Engineer: How does a nanobody grip a patch where greasy side chains lie among acidic ones and exposed backbone? That is the problem on this face of translation initiation factor IF-1.

The target sequence is MSKDDIIEMDGVILKCQPGAIFLVKLENGVEILCHVSGNVRRNKIKIVIGDKVKVELSVYDLTKGRISYRY

The starting nanobody is QVQLVESGGGLVQAGGSLRLSCAASGRTGSINETGWFRQAPGKEREFVAAINFILDRTYYADSVKGRFTISRDNAKNTVYLQMNSLKPEDTAVYYCAAIDNARRPTSNPEEYDYWGQGTQVTVSS

Here is the predicted structure of the unmutated complex.
């Protein structure tokens, strides 16, 4: 997927759900369910409520986010 | 669970301006697109403008491009429609509508989940 097909936004973790699914409040106020990226999973990065994260969204499906980085 | 309330409608002379507001309340967190539609007597409801909150993009019907501007105030859960250079043809009931988790931008009213009650805009010649 090209760079032009990805939107990056910062957000804050509001809730954690089973399966490494997180409710994230994006910087624009929208709340979206996100899963973790393969890189975050492979590096066993722990994500908890209140963490600041970077979220990637595809312009082709704005309903699902991917956490690519924890600040 | 989401309520949309329009305000700012009224009577204005041709060439004038109005600003409509759409205030959202309730469980608004998953709303990611808000738009305006209008319906004149005897006509079908037509798309006017929308703003997608994720893409930060605005979309307009051809009939209003250059005259109308849609904008969002994230802090107030409010979307505005600034209507300039109004024409008698703009006379209609204006409806605010919002989409819960839109997959992509749309002007199709059937895809909008929440609707306000509408506000009358009347443009006299």
């Amino acid at each position: 997927m090209s760079k032009d097909d990805i939107i990056e936004m910062d957000g804050v973790i509001l809730k954690c759900q089973p399966g490494a699914i997180f409710l994230v409040k994006l910087e624009n106020g929208v709340e979206i369910l996100c899963h973790v990226s393969g890189n975050v999973r492979r590096n066993k990065i722990k994500i908890v409520i209140g963490d600041k994260v970077k979220v990637e969204l595809s312009v082709y499906d704005l309903t699902k986010g991917r956490i690519s980085y924890r600040y | 669970q989401v309520q949309l309330v329009e305000s700012g409608g009224g009577l204005v002379q041709a060439g004038g301006s109005l600003r409509l507001s759409c205030a959202a309340s309730g469980r608004t967190g998953s709303i990611n697109e808000t738009g305006w539609f209008r319906q004149a007597p005897g006509k079908e409801r037509e798309f006017v403008a929308a703003i997608n909150f994720i893409l930060d993009r605005t979309y307009y019907a051809d009939s209003v491009k250059g005259r109308f501007t849609i904008s969002r105030d994230n802090a107030k859960n409010t979307v505005y429609l600034q209507m300039n250079s109004l024409k008698p043809e703009d006379t209609a009931v204006y409806y605010c509508a919002a989409i819960d988790n839109a997959r992509r931008p749309t002007s199709n009213p059937e895809e909008y989940d929440y609707w306000g009650q509408g506000t009358q805009v009347t443009v006299s010649s």

Analyst: It has to bury the hydrocarbon without leaving polar groups stranded. All structures and effects here come from computation, not from experiment. Numbering runs sequentially along each chain, not by an antibody scheme, and every mutation is in the binder.

Engineer: Where does the starting design sit?

Analyst: Its CDR2 residues F53, I54 and L55 cover a hydrophobic patch formed by target I7, V30, L57, V59 and L62. CDR1 meets target V30 and E31, framework R72 and N74 hydrogen-bond to the backbone of target N28, and R103 in CDR3 reaches target D61 and L62.

Engineer: What does N52I do, in CDR2?

Analyst: Predicted affinity falls sharply. N52 only grazes target L62, yet with isoleucine the model finds no reliable binding arrangement. Asparagine may help shape the loop, though its contacts don't explain the loss.

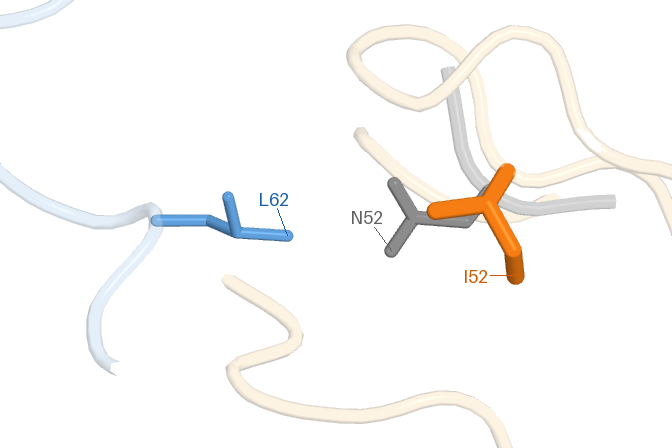
N52I beside target L62, with the old side chain gray, the new one orange and target residues blue. Only one of the repeated predictions is pictured each time, with dashes for its possible hydrogen bonds; the text goes by what most predictions agree on, which may be fewer bonds.

Engineer: And G29S+L55I+A102D+P105W?

Analyst: It underperforms badly in silico, and its placement is uncertain. Originally, binder G29 bonds backbone to backbone with target E31, L55 rests against target I7, V59 and L62, and A102 and P105 skim target L62. With all three CDRs altered, no single mutation can be blamed.

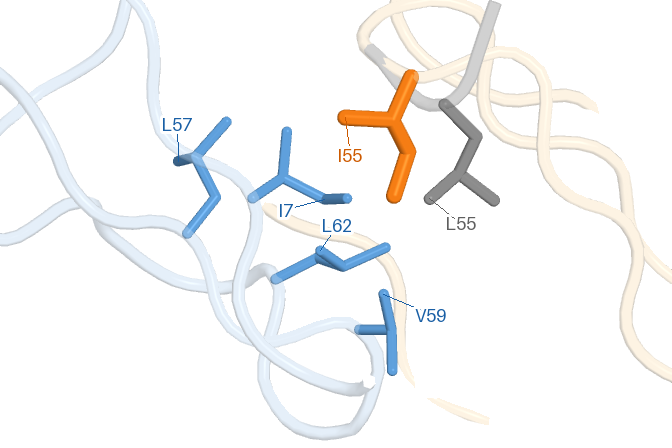
L55I with target I7, L57, V59 and L62.

Engineer: What about G29S alone?

Analyst: The predicted effect is negative. Serine keeps the backbone hydrogen bond to target E31 and even adds packing there, so the contacts don't account for it. Glycine may allow a backbone shape that suits CDR1.

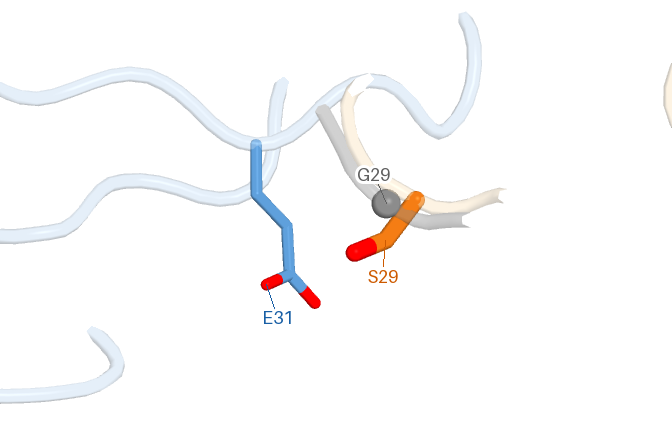
G29S next to target E31.

Engineer: How does S30I+F53Y+R103K fare?

Analyst: Predicted affinity rises, and this becomes the running best. Binder I30 loses serine's faint touch on target E31. Y53, like phenylalanine, lies against target V30 and makes a backbone hydrogen bond to target N28. K103 gives up the salt bridge to target D61 but still leans on it, keeps the backbone bond to target L62 and reaches target T63. The salt bridge thus seems dispensable here, though the credit can't be divided.

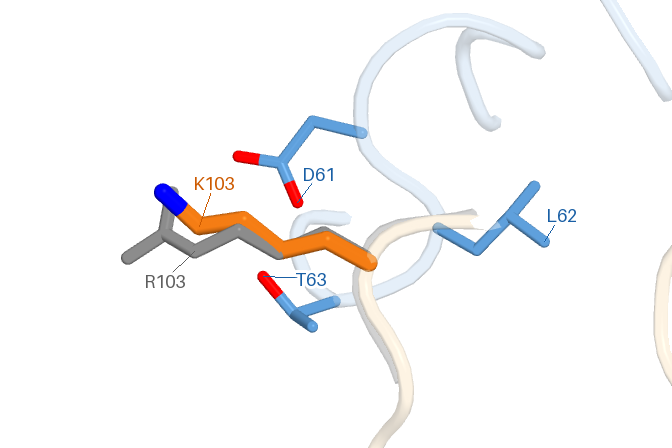
R103K with target D61, L62 and T63.

Engineer: On that background, what of N32Q+R57K+I99L+D113N?

Analyst: It outperforms the running best in silico and replaces it. Binder N32 rested on target V30, whereas the longer Q32 hydrogen-bonds to the backbone of target L62. Binder I54 gains target M9, while K103 loses target T63. The other mutated positions have no lasting target contact, so Q32 is a plausible contributor, but this trial doesn't isolate it.

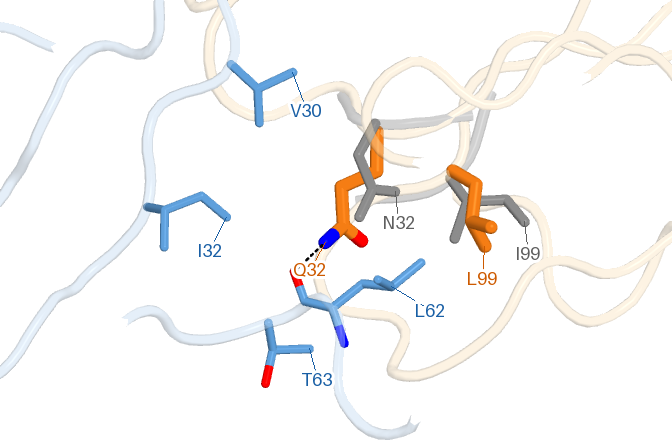
N32Q and I99L with target V30, I32, L62 and T63.

Engineer: What happens with G29H+L55Q+A102K+R104G?

Analyst: It is expected to be a much weaker binder, and it has no dependable docking. Glutamine puts a polar amide where L55 met target V59 and L62, while histidine replaces the glycine bonded to target E31. Either could hurt, as could the CDR3 mutations at the rim.

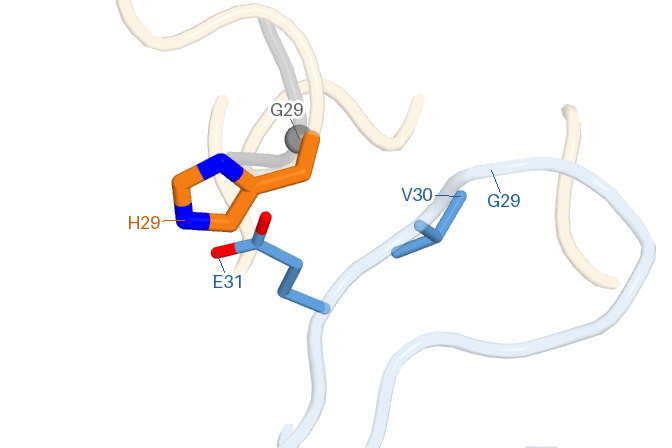
G29H laid onto the earlier design's pose, with target G29, V30 and E31.

Engineer: And D100E, in CDR3?

Analyst: This one is superior by the score and is carried forward as the running best. Neither aspartate nor glutamate holds a steady contact with the target. The longer side chain might settle CDR3 internally, but the interface offers no explanation.

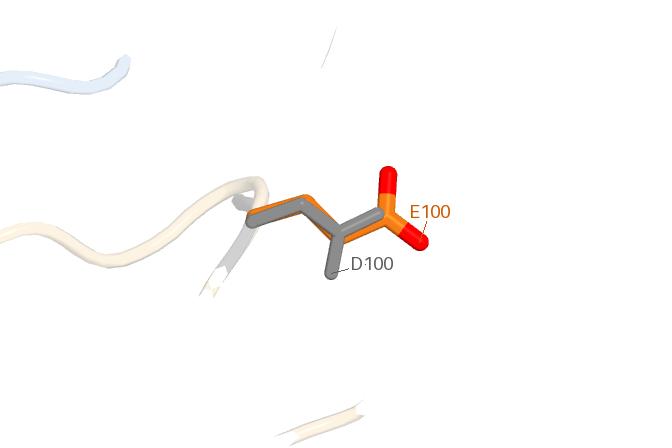
D100E, with no target residue close enough to be drawn.

Engineer: What does I31L+L55I+K103R+P105M give?

Analyst: A steep fall in predicted affinity, with no trustworthy complex. Binder I31 and P105 only brushed the target, and arginine at 103 was compatible with the starting pose. L55I moves the branch point toward the backbone, which might spoil the fit against target I7, V59 and L62, though it isn't tested alone.

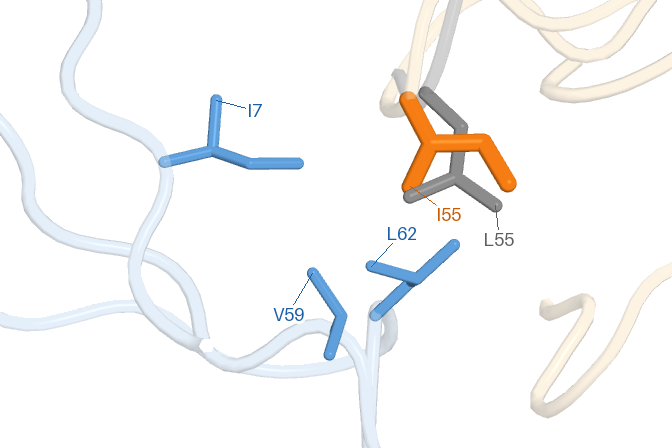
L55I with target I7, V59 and L62.

Engineer: How about Y53Q+I54R+R104K?

Analyst: The predicted effect is strongly negative, and the binder's position is unresolved. Y53 covered target V30, I54 nestled among target M9, V30, L57 and L62, and R104 was peripheral. Losing the ring and putting a charge into that greasy hollow would probably be costly, even with acidic residues nearby.

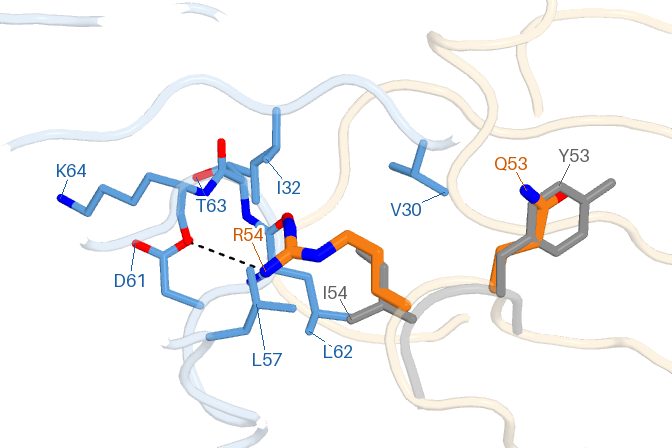
I54R and Y53Q with target V30, I32, L57, D61, L62, T63 and K64.

Engineer: And N52E+Y53L+L55F+R104F?

Analyst: It is far inferior by the score, with no credible binding mode. Leucine and phenylalanine keep the positions over target V30 and V59 hydrophobic, but change their shapes. The set also puts a charge at binder position 52, which already looked sensitive, so the cause is open.

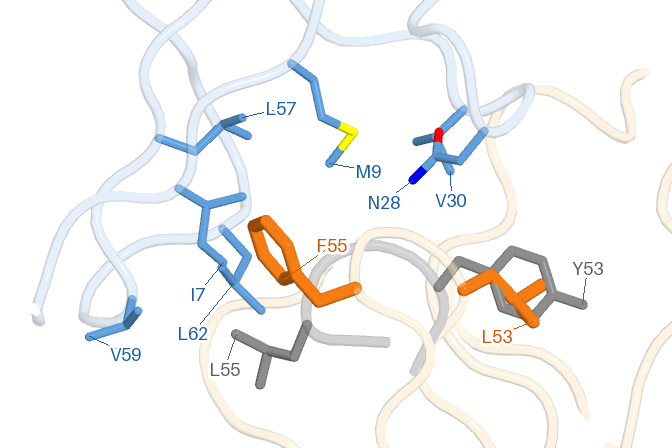
L55F and Y53L laid onto the earlier design's pose, with target I7, M9, N28, V30, L57, V59 and L62.

Engineer: What comes of Y53T+I54L+K103H+R104L?

Analyst: Predicted affinity drops a long way. T53 keeps its contacts with target N28 and V30, H103 adds a hydrogen bond to target D61, and L104 meets target Y60. But L54 retains only target V30, losing M9, L57 and L62. Binder L55 also loses target I7, and R72 its bond to target N28. I infer that gains at the rim can't pay for a loosened hydrophobic centre.

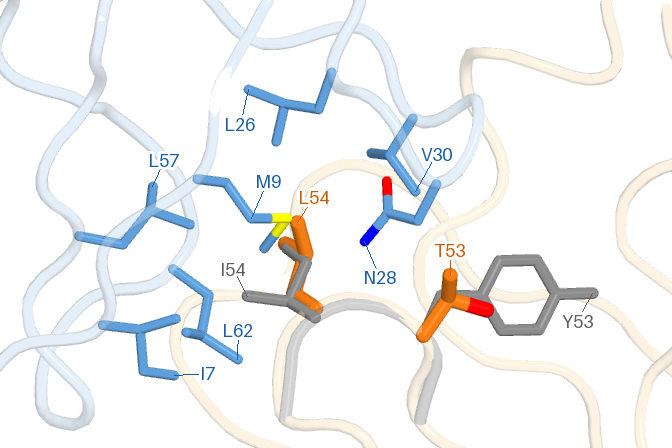
I54L and Y53T with target I7, M9, L26, N28, V30, L57 and L62.

Engineer: What does K103Y do by itself?

Analyst: It underperforms by a wide margin in silico. Tyrosine still lies against target D61, but the backbone hydrogen bond to target L62 disappears. The bulky ring may shift the main chain, and it also removes a positive charge beside an acidic residue.

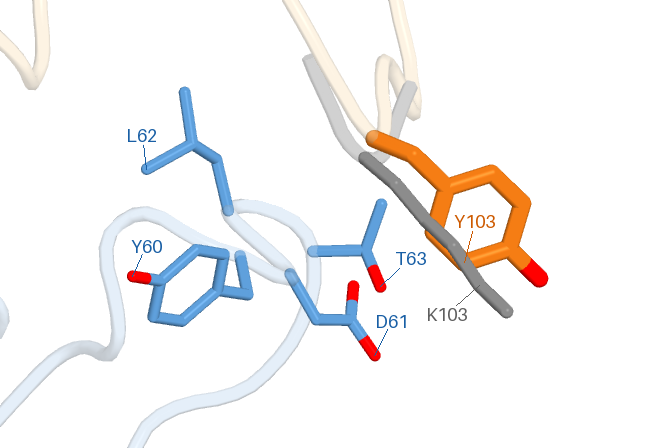
K103Y with target Y60, D61, L62 and T63.

Engineer: And G29F+L55F+A102G+P105A?

Analyst: A far weaker binder is expected, and no pose stands out as reliable. Rings replace the glycine at target E31 and the leucine on the hydrophobic patch, which may crowd both spots. A102G and P105A could also make CDR3 floppier, and these effects can't be separated.

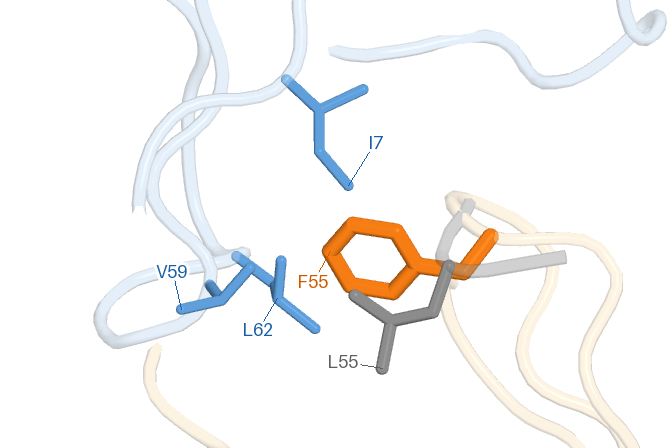
L55F with target I7, V59 and L62.

Engineer: What is the result for L55I+K103S+R104E?

Analyst: The predicted effect is large and negative, with the docking left uncertain. Besides reshaping the side chain against target I7, V59 and L62, it shortens the one leaning on target D61 and swaps positive charge for negative nearby. Repulsion from that acidic loop may contribute.

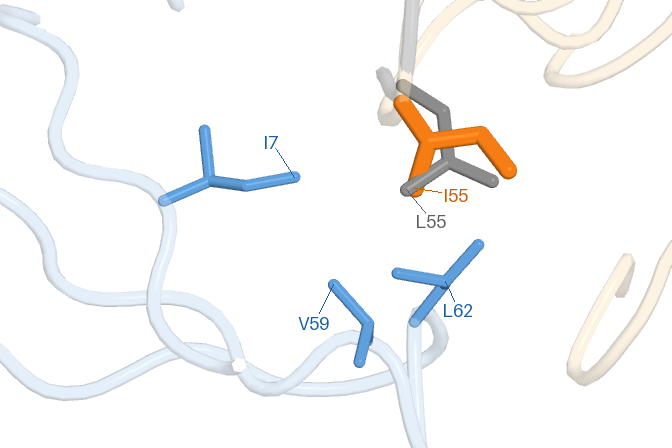
L55I against target I7, V59 and L62.

Engineer: How does N101F, in CDR3, compare?

Analyst: It is much inferior to the running best by the score. Both side chains merely graze target T63, so the ring finds little to cover. A salt bridge even appears between binder R27 and target E31. The contacts leave this loss unexplained.

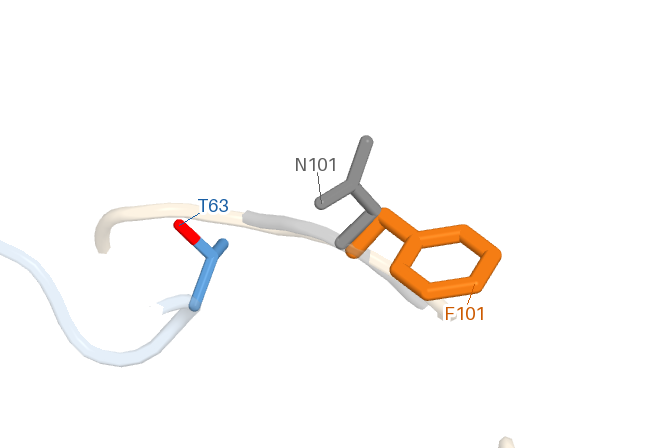
N101F near target T63.

Engineer: And I30F+Q32A+N52F+K103A?

Analyst: Predicted affinity plunges, and the model can't place the binder with confidence. Alanine can't make Q32's side-chain bond to target L62 or match K103's reach along target D61. Binder I30 had no stable contact, but N52 is replaced too, so there are several suspects.

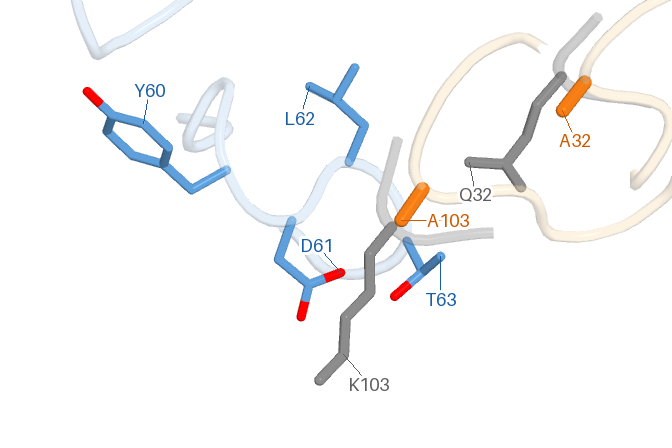
K103A and Q32A with target Y60, D61, L62 and T63.

Engineer: What about G29A+Y53E+A102L+P105Y?

Analyst: In silico it underperforms heavily, without a convincing pose. Glutamate is a poor chemical match for target V30, which the tyrosine covered. The binder also loses G29 and gains bulk where A102 and P105 skimmed target L62, and any of these may matter.

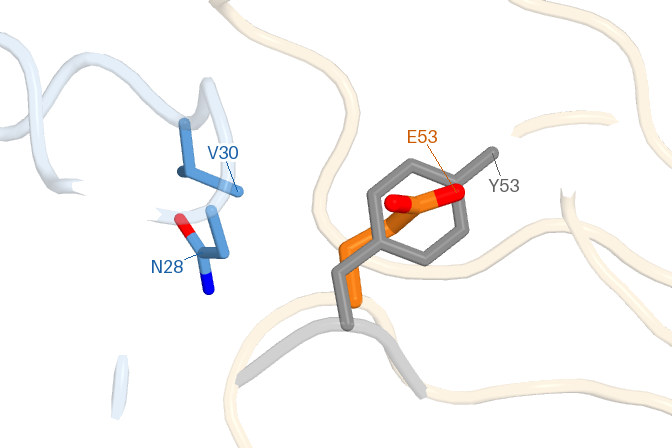
Y53E laid onto the earlier design's pose, with target N28 and V30.

Engineer: What does I54V+L55Y+K103Q do?

Analyst: It is expected to bind much more weakly, and its orientation is in doubt. Valine may underfill I54's hollow between target M9, V30, L57 and L62, while tyrosine may overfill L55's place beside it. Glutamine also removes the charge next to target D61.

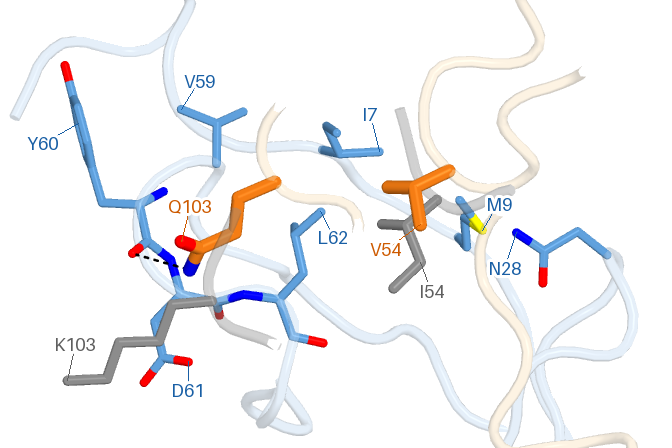
I54V and K103Q with target I7, M9, N28, V59, Y60, D61 and L62.

Engineer: And the reversion Q32N?

Analyst: Predicted affinity falls. Asparagine returns to target V30 and loses the hydrogen bond to the backbone of target L62, although binder N74 gains packing on target N28. This isolates position 32 and suggests that glutamine's extra methylene lets its amide reach that backbone.

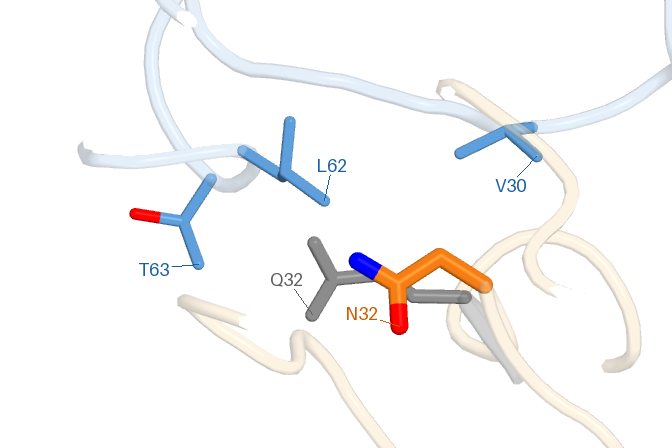
Q32N with target V30, L62 and T63.

Engineer: Which design comes out best overall?

Analyst: The one reached with D100E, which carries S30I+N32Q+F53Y+R57K+I99L+D100E+R103K+D113N. It is far superior to the start by the score, and its interface is modelled with confidence.

Its sequence is QVQLVESGGGLVQAGGSLRLSCAASGRTGIIQETGWFRQAPGKEREFVAAINYILDKTYYADSVKGRFTISRDNAKNTVYLQMNSLKPEDTAVYYCAALENAKRPTSNPEEYNYWGQGTQVTVSS

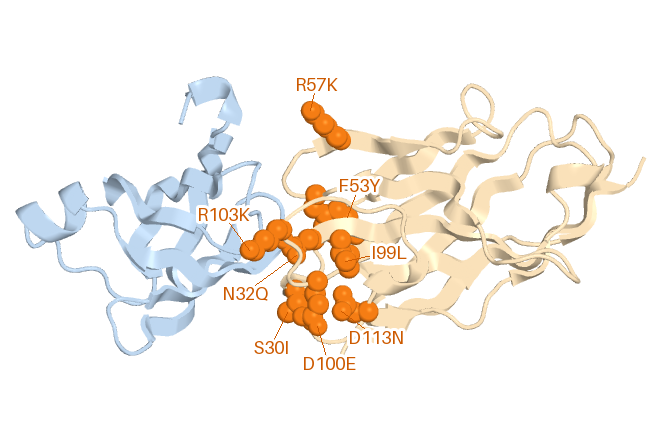
The whole final complex, with the target pale blue, the binder pale orange and side chains that differ from the start as orange spheres.

Engineer: So what does this target want from a binder?

Analyst: The predictions favor a closely fitted hydrophobic centre in CDR2: an aromatic residue at 53 over target V30, isoleucine at 54 among target M9, V30, L57 and L62, and leucine at 55 against target I7, V59 and L62. Every set replacing I54 or L55 is predicted to be much weaker, although neither is mutated alone.

Around that centre they favor hydrogen bonds involving backbone. Binder G29 pairs with target E31, while Y53, R72 and N74 hold target N28. Target L62 is held by the side chain of Q32 and the main chain of K103. Position 103 appears to suit a long, flexible, basic residue, with no salt bridge required. Off the interface, glutamate is preferred to aspartate at 100.

They argue against replacing binder G29 or N52, shortening Q32, or placing tyrosine at 103 or phenylalanine at 101, and more tentatively against charged or polar groups in the hydrophobic centre. A residue that hardly meets the target can still matter, and an added contact need not raise predicted affinity.